Side-chain replacements in a nanobody modelled against a clostridial DNA-binding protein

The starting design is a 112-residue nanobody whose three CDR loops lie across a helix and neighbouring strands of its target, a DNA-binding protein from Clostridia. All structures and effects on binding described here are computational judgements of a modelled interface, and none is measured. Numbering is sequential along each chain and follows no antibody scheme.

Target sequence: MNYMKTGNTYILRIDRGEDIVKAVNDFCRLENITLGSLSGLGAVDSAKLGLYSIEKQEYIVNEFEGEYEITSLIGNITTKDSIPYIHMHMTISDITGAVMGGHLSEARVAVTCEIVIRTAEGTIEREPDPVIGINMMVFPESSL

Starting nanobody: EVQLVESGGGLVQAGGSLRLSCVASGIIVAYEPLAWYRQPPGNERDWVATIFFEFPIYADSVKGRFTVSRDNAKNTLYLQMNSLEPEDTATYYCWDEYDKIWGQGTLVTVSS

This is the structural model for those sequences.
């Protein structure tokens, strides 16, 4: 993986054989990015994309192996337990152009994955929601 | 070097509970897709649960009875096992998806 920083923007290139989730998590931890957004595109040869079912209170994952374009990669960066927490969704397309997507759990870069991260000052912490059972952004008093 | 060390196994009666621990070194538990597997006596290892970065998933046989969680401060993965059945008797293993590393295992025996 290689990168440059300009102002509040990081430009990343994740290389063939690297995992996108691991690379982004490691990078945000190393750079102490605690609040921001990301977008990206590229190609993967393996992906695990899922959906949290509120009705079932469970995460359902779909596994994809083959040649895929990353048609969208979108995420945000917050904190949980005072460490960076990266929440990403991805869509991929196959050789026929059929599109599938979901919450990004794992994906291996096939050619390249190019990501822009835009940072902001401050932090937003996440906590498990006792009803829904997922980690939700918490806004205690807008001044803090 | 990545290491995974399981503990918390033991003998328990049917309907009881146990909590297994997997202490990790060389990785950050908060960022790794980690899994629990189990090997019943005389059988192959079966998948039990995986916790991806944000979400757990479970084998059908354990849904609603088992819960996987993490303690990031202790760099530890947990498996809470409730309503145990004799069929849950196995050696339980922690697995690191990225590094392809197993722990040593911890034996759980559920008596009827």
């Amino acid at each position: 993986m290689n990168y440059m920083k300009t102002g509040n923007t990081y430009i990343l290139r994740i290389d063939r054989g690297e995992d996108i989730v691991k690379a982004v998590n490691d990078f945000c931890r190393l750079e102490n990015i605690t609040l921001g957004s990301l977008s990206g595109l590229g190609a993967v040869d393996s992906a695990k994309l899922g959906l949290y079912s509120i009705e079932k209170q469970e995460y359902i994952v779909n596994e994809f192996e083959g040649e895929y374009e990353i048609t969208s990669l979108i995420g945000n960066i917050t904190t949980k337990d005072s460490i960076p927490y990266i929440h990403m969704h991805m869509t991929i397309s196959d050789i026929t152009g059929a599109v599938m997507g979901g919450h990004l759990s794992e994906a291996r870069v096939a050619v390249t994955c190019e990501i822009v991260i835009r940072t902001a000052e401050g932090t937003i912490e996440r906590e498990p929601d006792p009803v829904i059972g997922i980690n939700m952004m918490v806004f205690p008093e807008s001044s803090l | 070097e990545v290491q995974l060390v399981e503990s918390g196994g033991g003998l328990v009666q049917a309907g009881g509970s146990l909590r297994l621990s997997c202490v990790a070194s060389g990785i950050i538990v908060a960022y790794e897709p980690l899994a629990w597997y189990r090997q019943p006596p005389g059988n192959e290892r079966d998948w039990v649960a995986t916790i991806f970065f944000e979400f757990p998933i479970y084998a059908d046989s354990v849904k609603g009875r088992f819960t996987v969680s993490r303690d990031n401060a202790k760099n530890t993965l947990y498996l809470q096992m409730n309503s145990l059945e004799p069929e849950d008797t196995a050696t339980y293993y922690c697995w690191d998806e990225y590094d392809k590393i197993w722990g040593q295992g911890t034996l759980v025996t559920v008596s009827s």

In CDR1, Ile28 and Tyr31 rest on the target helix, and Glu32 forms a salt bridge with target Lys22. CDR2 presents Phe52, Phe53 and Phe55 to the strands. In CDR3, Tyr98 hydrogen-bonds to target Asp19, while Glu97 lies near the like charge of target Glu106. Each variant is made from the best design so far, called the template.

The outcome of Tyr31Asn+Pro33Arg+Phe53Leu is a predicted loss of binding. In the template, Tyr31 lies against target Asn25 and Arg29 and hydrogen-bonds to the backbone of target Pro84, while Pro33 meets target Glu106 and Phe53 meets target Tyr85. Two aromatic rings are removed at once, and the variant cannot be placed reliably.

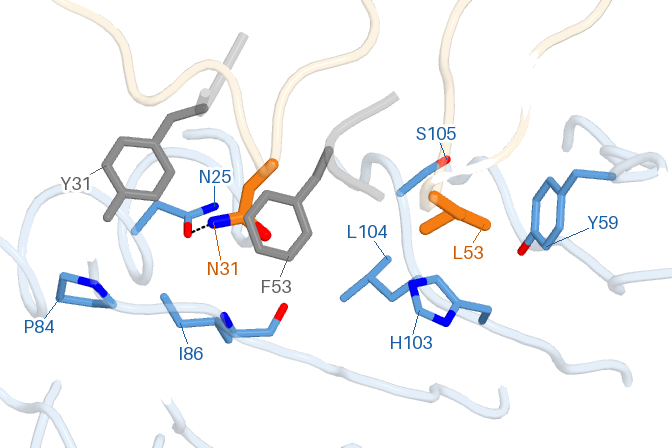
Tyr31Asn and Phe53Leu near target Asn25, Pro84 and His103, with old side chains gray, new ones orange and target residues blue. In every panel, a dashed line is a polar contact in that particular model; the text goes by what most predictions agree on, which may be fewer bonds.

The Phe52Glu+Ile57Val+Glu97Val variant is expected to be less able to bind. Phe52 spans target Lys48, Tyr59, Val61, Ser105 and Glu106, and Ile57 also touches target Tyr59. Although valine removes an acid from position 97, glutamate introduces another where a ring was packed, which may be why no dependable arrangement emerges.

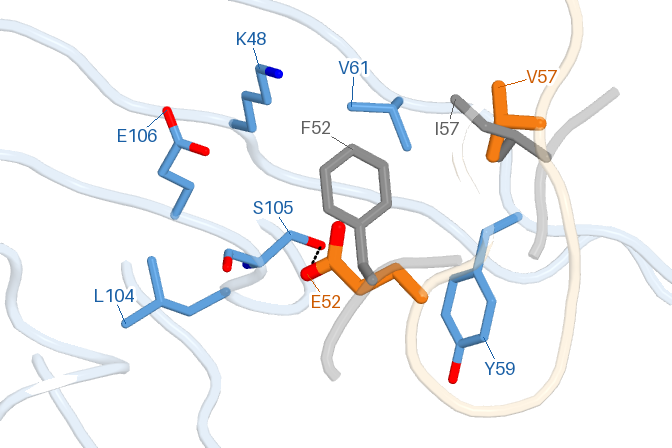
Phe52Glu and Ile57Val beside target Lys48, Tyr59 and Glu106.

Ile28Thr+Phe52Leu+Ile57Val is classed by the prediction as affinity-reducing. All three side chains shrink, including Ile28, which lies on target Arg29, and the binding mode becomes uncertain. Leucine keeps position 52 hydrophobic, but possibly covers less of the strands than a flat ring.

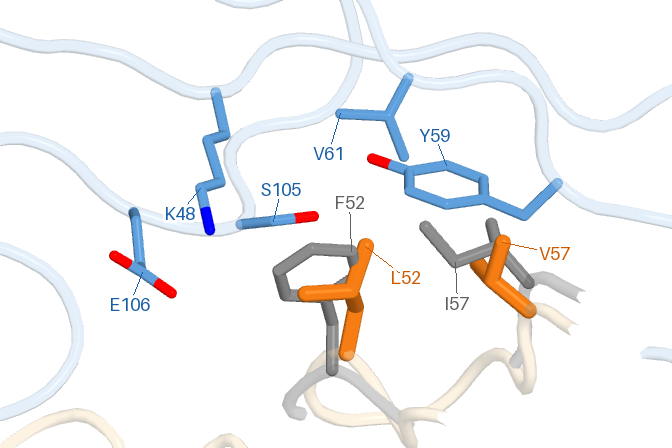
Phe52Leu and Ile57Val with target Tyr59, Val61 and Ser105.

Tyr31Asn+Pro33Arg, compared with the template, is predicted to reduce affinity. The placement is unreliable even with Phe53 retained, so these two replacements suffice for a loss. Arginine might have paired with target Glu106, but it is much longer than proline and removes a backbone constraint.

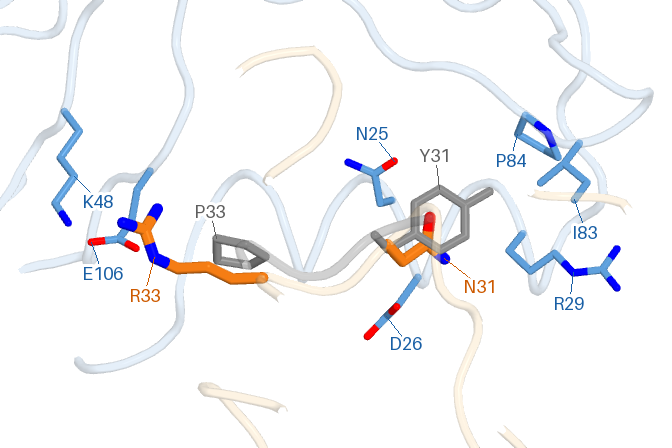
Tyr31Asn and Pro33Arg near target Asn25, Arg29 and Glu106.

For Phe53Tyr+Glu54Arg, the computed outcome is a loss of binding. Both original residues contact target Tyr85, Glu54 through a hydrogen bond as well as packing. Reversing its charge plausibly disturbs that bond, although the variant gives no trustworthy structure in which to check.

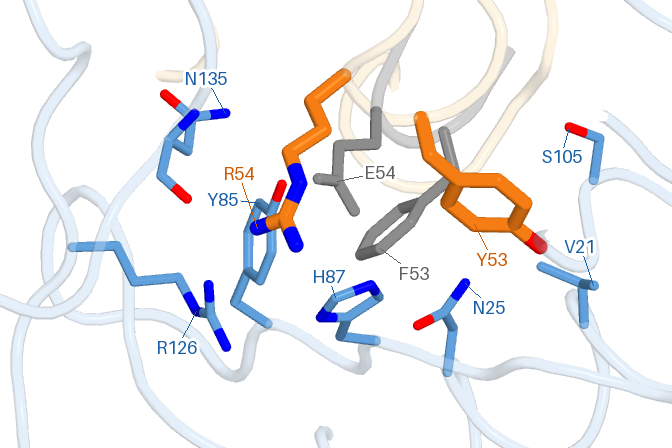
Phe53Tyr and Glu54Arg, overlaid on the template pose, near target Tyr85, Arg126 and Asn135.

Tyr31Lys+Tyr98Phe is expected to leave the nanobody less able to bind. Lysine brings positive charge to a position beside target Arg29, and phenylalanine lacks the hydroxyl with which Tyr98 can bond to target Asp19. Either could contribute, and the complex is too uncertain to distinguish them.

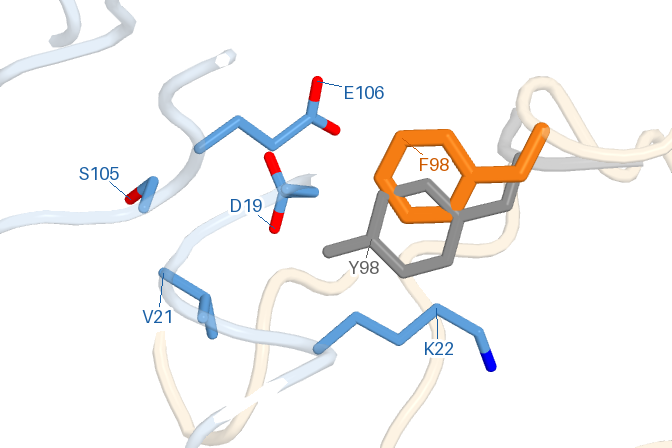
Tyr98Phe, overlaid on the template pose, with target Asp19, Lys22 and Glu106.

The prediction marks Phe52Val+Phe55Tyr as affinity-reducing. Valine is probably too short for the broad contact made by Phe52, and Phe55 acquires a hydroxyl where it sits among target Tyr52, Tyr59, His103 and Ile134. No well-defined complex results.

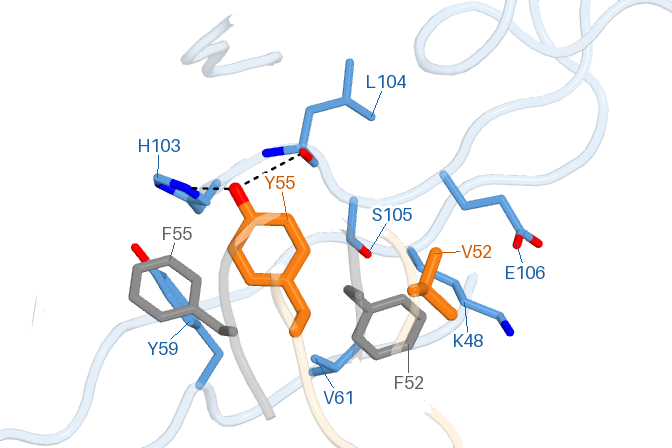
Phe55Tyr and Phe52Val near target Tyr59, Val61 and His103.

Relative to the template, Tyr31Asn+Glu32Tyr is predicted to enhance affinity. Asn31 retains only the contact with target Asn25. Tyr32 gives up the salt bridge, but lies along target Lys22 and hydrogen-bonds to both it and target Asp26, suggesting that a polar ring suits this mixed-charge helix face. Binder Ile28, Glu54 and Asn72 also reach target Ile83, Asn135 and Asp81, respectively, while Tyr98 loses its bond to target Asp19. This variant becomes the template, and its tolerance of Asn31 casts suspicion on Arg33 in the earlier losses.

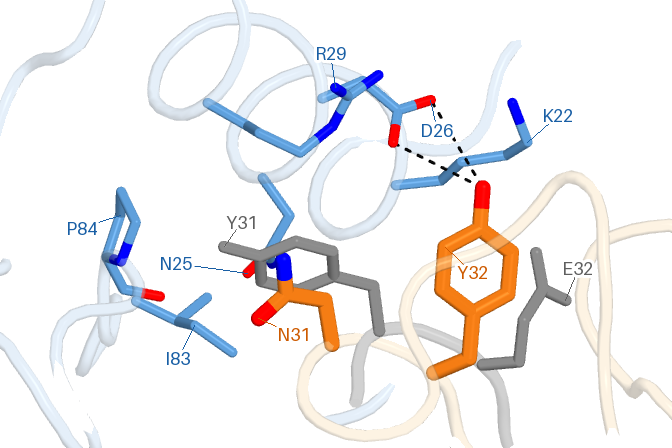
Tyr31Asn and Glu32Tyr beside target Lys22, Asn25 and Asp26.

The outcome of Asn31Met+Pro33Phe is a predicted gain in binding. Methionine extends the contact at position 31 to target Arg29 and Ile83, and its backbone hydrogen-bonds to target Asn25. Phe33 keeps proline's contact with target Glu106 and adds target Lys48. The larger nonpolar side chains appear to cover more surface, and both are carried forward.

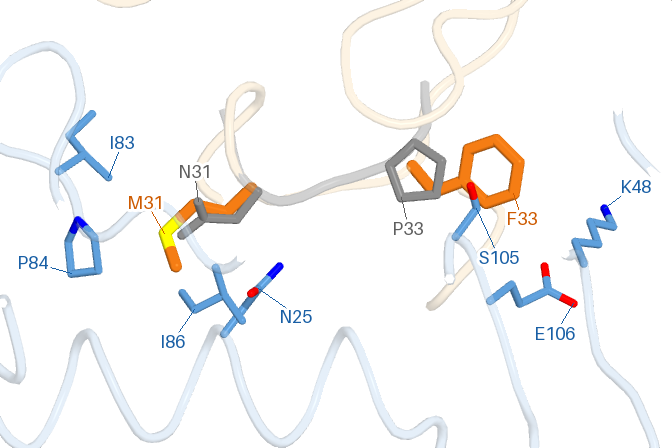
Asn31Met and Pro33Phe with target Asn25, Lys48, Ile83 and Glu106.

The Met31Asn+Phe33Leu+Phe53Leu variant is expected to be better able to bind. Asn31 exchanges methionine's contacts for a hydrogen bond to the backbone of target Pro84. Leu33 touches only target Glu106, and Leu53 keeps target Tyr85 while releasing target His87 and His103. Binder Phe52 meanwhile shifts from target Tyr59 and Val61 towards target Val21 and Leu104. The smaller side chains may let the loops settle differently, and this variant is the new template.

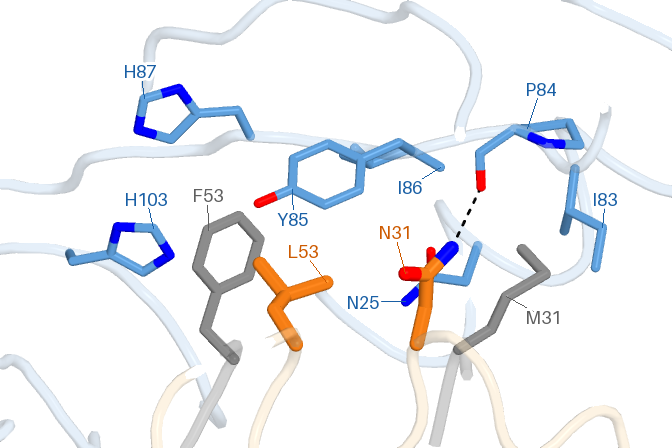
Met31Asn and Phe53Leu near target Pro84, Tyr85 and His103.

Asn31Tyr+Leu33Asn+Tyr98Trp is computed to be affinity-reducing. Tyr31 meets target Arg29 and Ile83 but loses the bond to target Pro84. Asn33 gains hydrogen bonds to target Ser105 and Glu106, while Trp98 trades a bond to the target Ser105 backbone for one to target Asp19. Binder Tyr32 loses both its bonds to the helix, so the new polar contacts apparently fail to repay those displaced. The template stands.

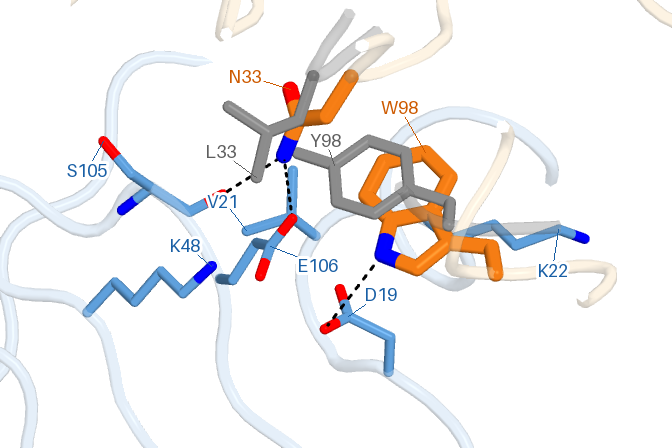
Tyr98Trp and Leu33Asn with target Asp19, Ser105 and Glu106.

Compared with the template, Phe52Trp+Tyr98Phe is predicted to reduce affinity. Trp52 hydrogen-bonds to target His103 but no longer touches target Leu104. Phe98 stays against target Asp19, Val21 and Lys22, yet loses target Glu106 and the bond to the target Ser105 backbone. The hydroxyl at position 98 may therefore matter, though neither replacement is tested alone.

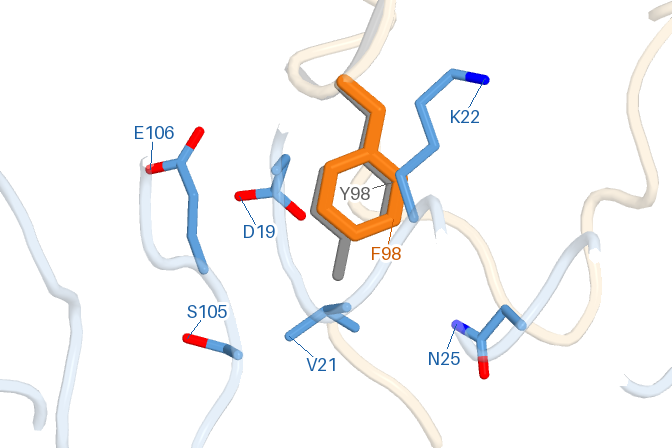
Tyr98Phe among target Asp19, Val21, Lys22 and Ser105.

The modelled outcome of Leu33Ile+Leu53Phe is a loss of binding. Ile33 contacts target Ser105 instead of Glu106, and Phe53 leaves target Tyr85 for target His103 and Ser105. The CDR1 backbone gains bonds to target Arg29, but binder Asn31 and Tyr32 lose theirs to target Pro84 and Lys22, and Phe52 leaves target Val21. Even conservative changes in shape seem able to disturb neighbouring contacts.

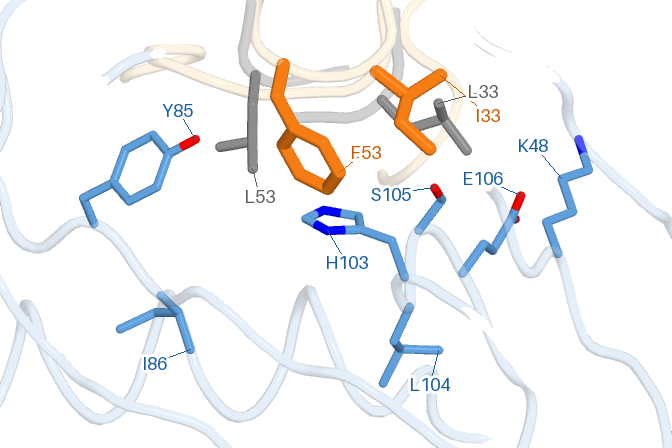
Leu53Phe and Leu33Ile near target Tyr85, His103 and Ser105.

Phe52Tyr+Phe55Glu is expected to leave the nanobody far less able to bind. Position 52 gains only a hydroxyl, whereas position 55 substitutes a charge for the ring lying against target Tyr52, Tyr59 and Ile134. The latter is the likelier cause, since a carboxylate suits such nonpolar surroundings poorly, but the variant has no reliable placement.

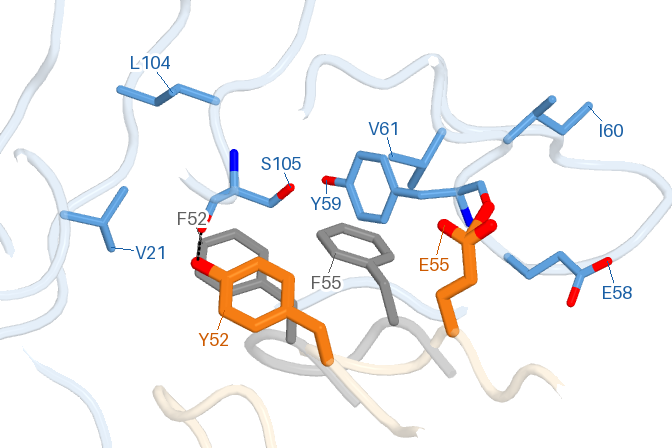
Phe52Tyr and Phe55Glu with target Val21, Tyr59 and Leu104.

Phe52Val+Lys100His is classed as strongly affinity-reducing in the prediction. Template Phe52 covers target Val21, His103, Leu104 and Ser105, and Lys100 forms a salt bridge with target Glu106. Valine offers less surface and histidine is shorter and mostly neutral, so two anchors are probably compromised together. The binding mode is left unresolved.

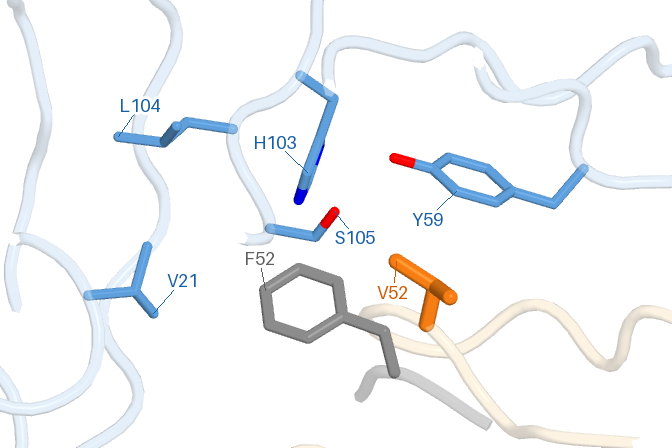
Phe52Val, overlaid on the template pose, beside target Val21, His103 and Leu104.

Asn31Arg+Phe52Tyr, set against the template, is predicted to reduce affinity greatly. No credible complex is obtained. Arginine replaces the short amide bonded to target Pro84 and, like lysine earlier, may be repelled by target Arg29. The part played by binder Tyr52 cannot be separated here.

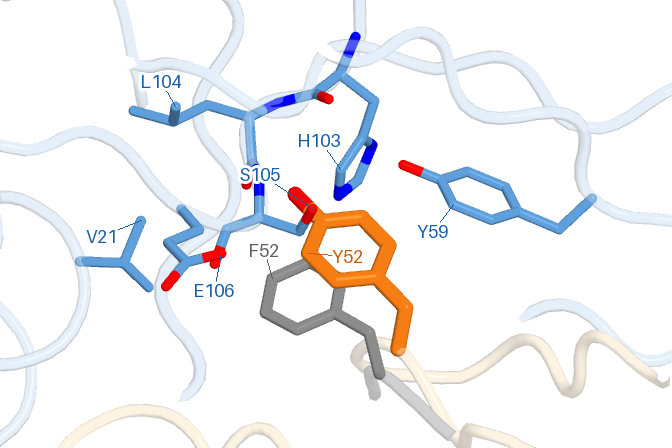
Phe52Tyr, overlaid on the template pose, near target Val21, Leu104 and Ser105.

The outcome of Phe52Tyr+Glu97Asn is a predicted gain in binding. Binder Tyr52 keeps the ring contacts with target Val21, His103 and Ser105 and adds a hydrogen bond to the backbone of target Leu104. Asn97 gives up a salt bridge with target Lys48, but replaces the like-charge approach to target Glu106 with a hydrogen bond. Both changes look favorable, and the pair is carried forward. The two earlier losses involving Phe52Tyr may thus stem from its partners, unless it depends on Asn97.

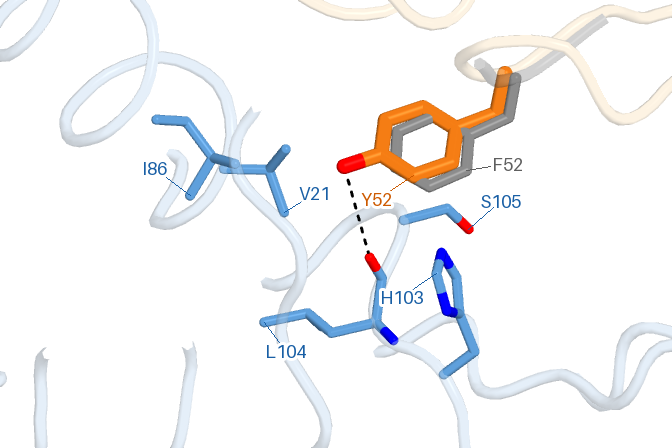
Phe52Tyr with target Val21, His103, Leu104 and Ser105.

The Asn97Leu+Lys100Pro variant is expected to be far less able to bind. Both original residues engage target Glu106, by hydrogen bond and salt bridge respectively, and neither new side chain can do the same. Proline may also distort CDR3. The variant finds no dependable position on the target and is set aside.

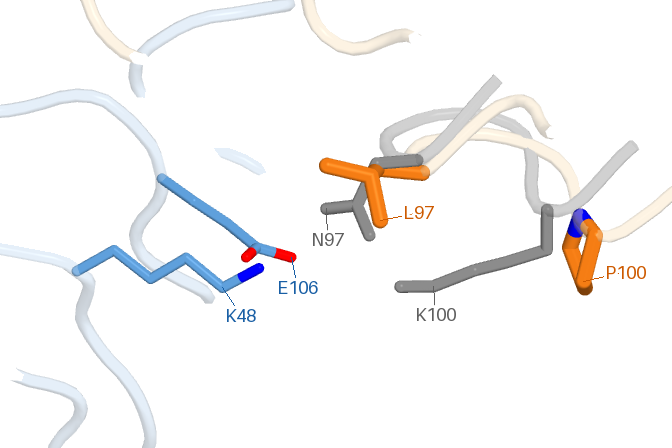
Asn97Leu and Lys100Pro, overlaid on the template pose, near target Lys48 and Glu106.

The best design overall is therefore the template produced by Phe52Tyr+Glu97Asn. It differs from the start by Tyr31Asn+Glu32Tyr+Pro33Leu+Phe52Tyr+Phe53Leu+Glu97Asn, is predicted to bind far better, and has a confidently modelled interface.

Final nanobody: EVQLVESGGGLVQAGGSLRLSCVASGIIVANYLLAWYRQPPGNERDWVATIYLEFPIYADSVKGRFTVSRDNAKNTLYLQMNSLEPEDTATYYCWDNYDKIWGQGTLVTVSS

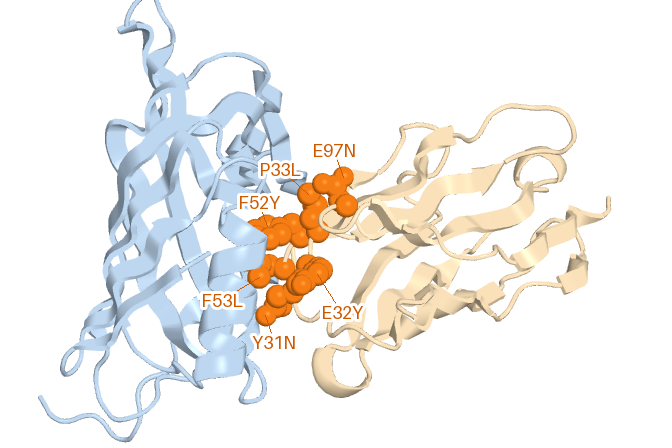
The final complex, with the target pale blue, the nanobody pale orange and side chains that differ from the start as orange spheres.

Because replacements were always made in groups, the preferences at single positions remain inferences. Along the target helix, the predictions favor a tyrosine at binder position 32, against target Lys22 and Asp26, and an uncharged residue at 31, with asparagine reaching the backbone of target Pro84. On the strands they favor aromatic rings at binder positions 52 and 55: a tyrosine that can bond to the target Leu104 backbone, and a phenylalanine against target Tyr52, Tyr59 and Ile134. Leucine serves at binder positions 33 and 53, with Glu54 bonding to target Tyr85 and Asn135. In CDR3, the favored arrangement keeps Tyr98 bonded to the target Ser105 backbone and meets target Glu106 with a neutral donor at 97 and a lysine at 100.

The predictions disfavor variants with a basic residue at binder position 31, 33 or 54, an acid at 52 or 55, an aliphatic residue or tryptophan at 52, or a substitute for Tyr98 or Lys100. Overall, they favor rings that cover the target's exposed surface, combined with hydrogen bonds to its backbone and polar partners for its Glu106.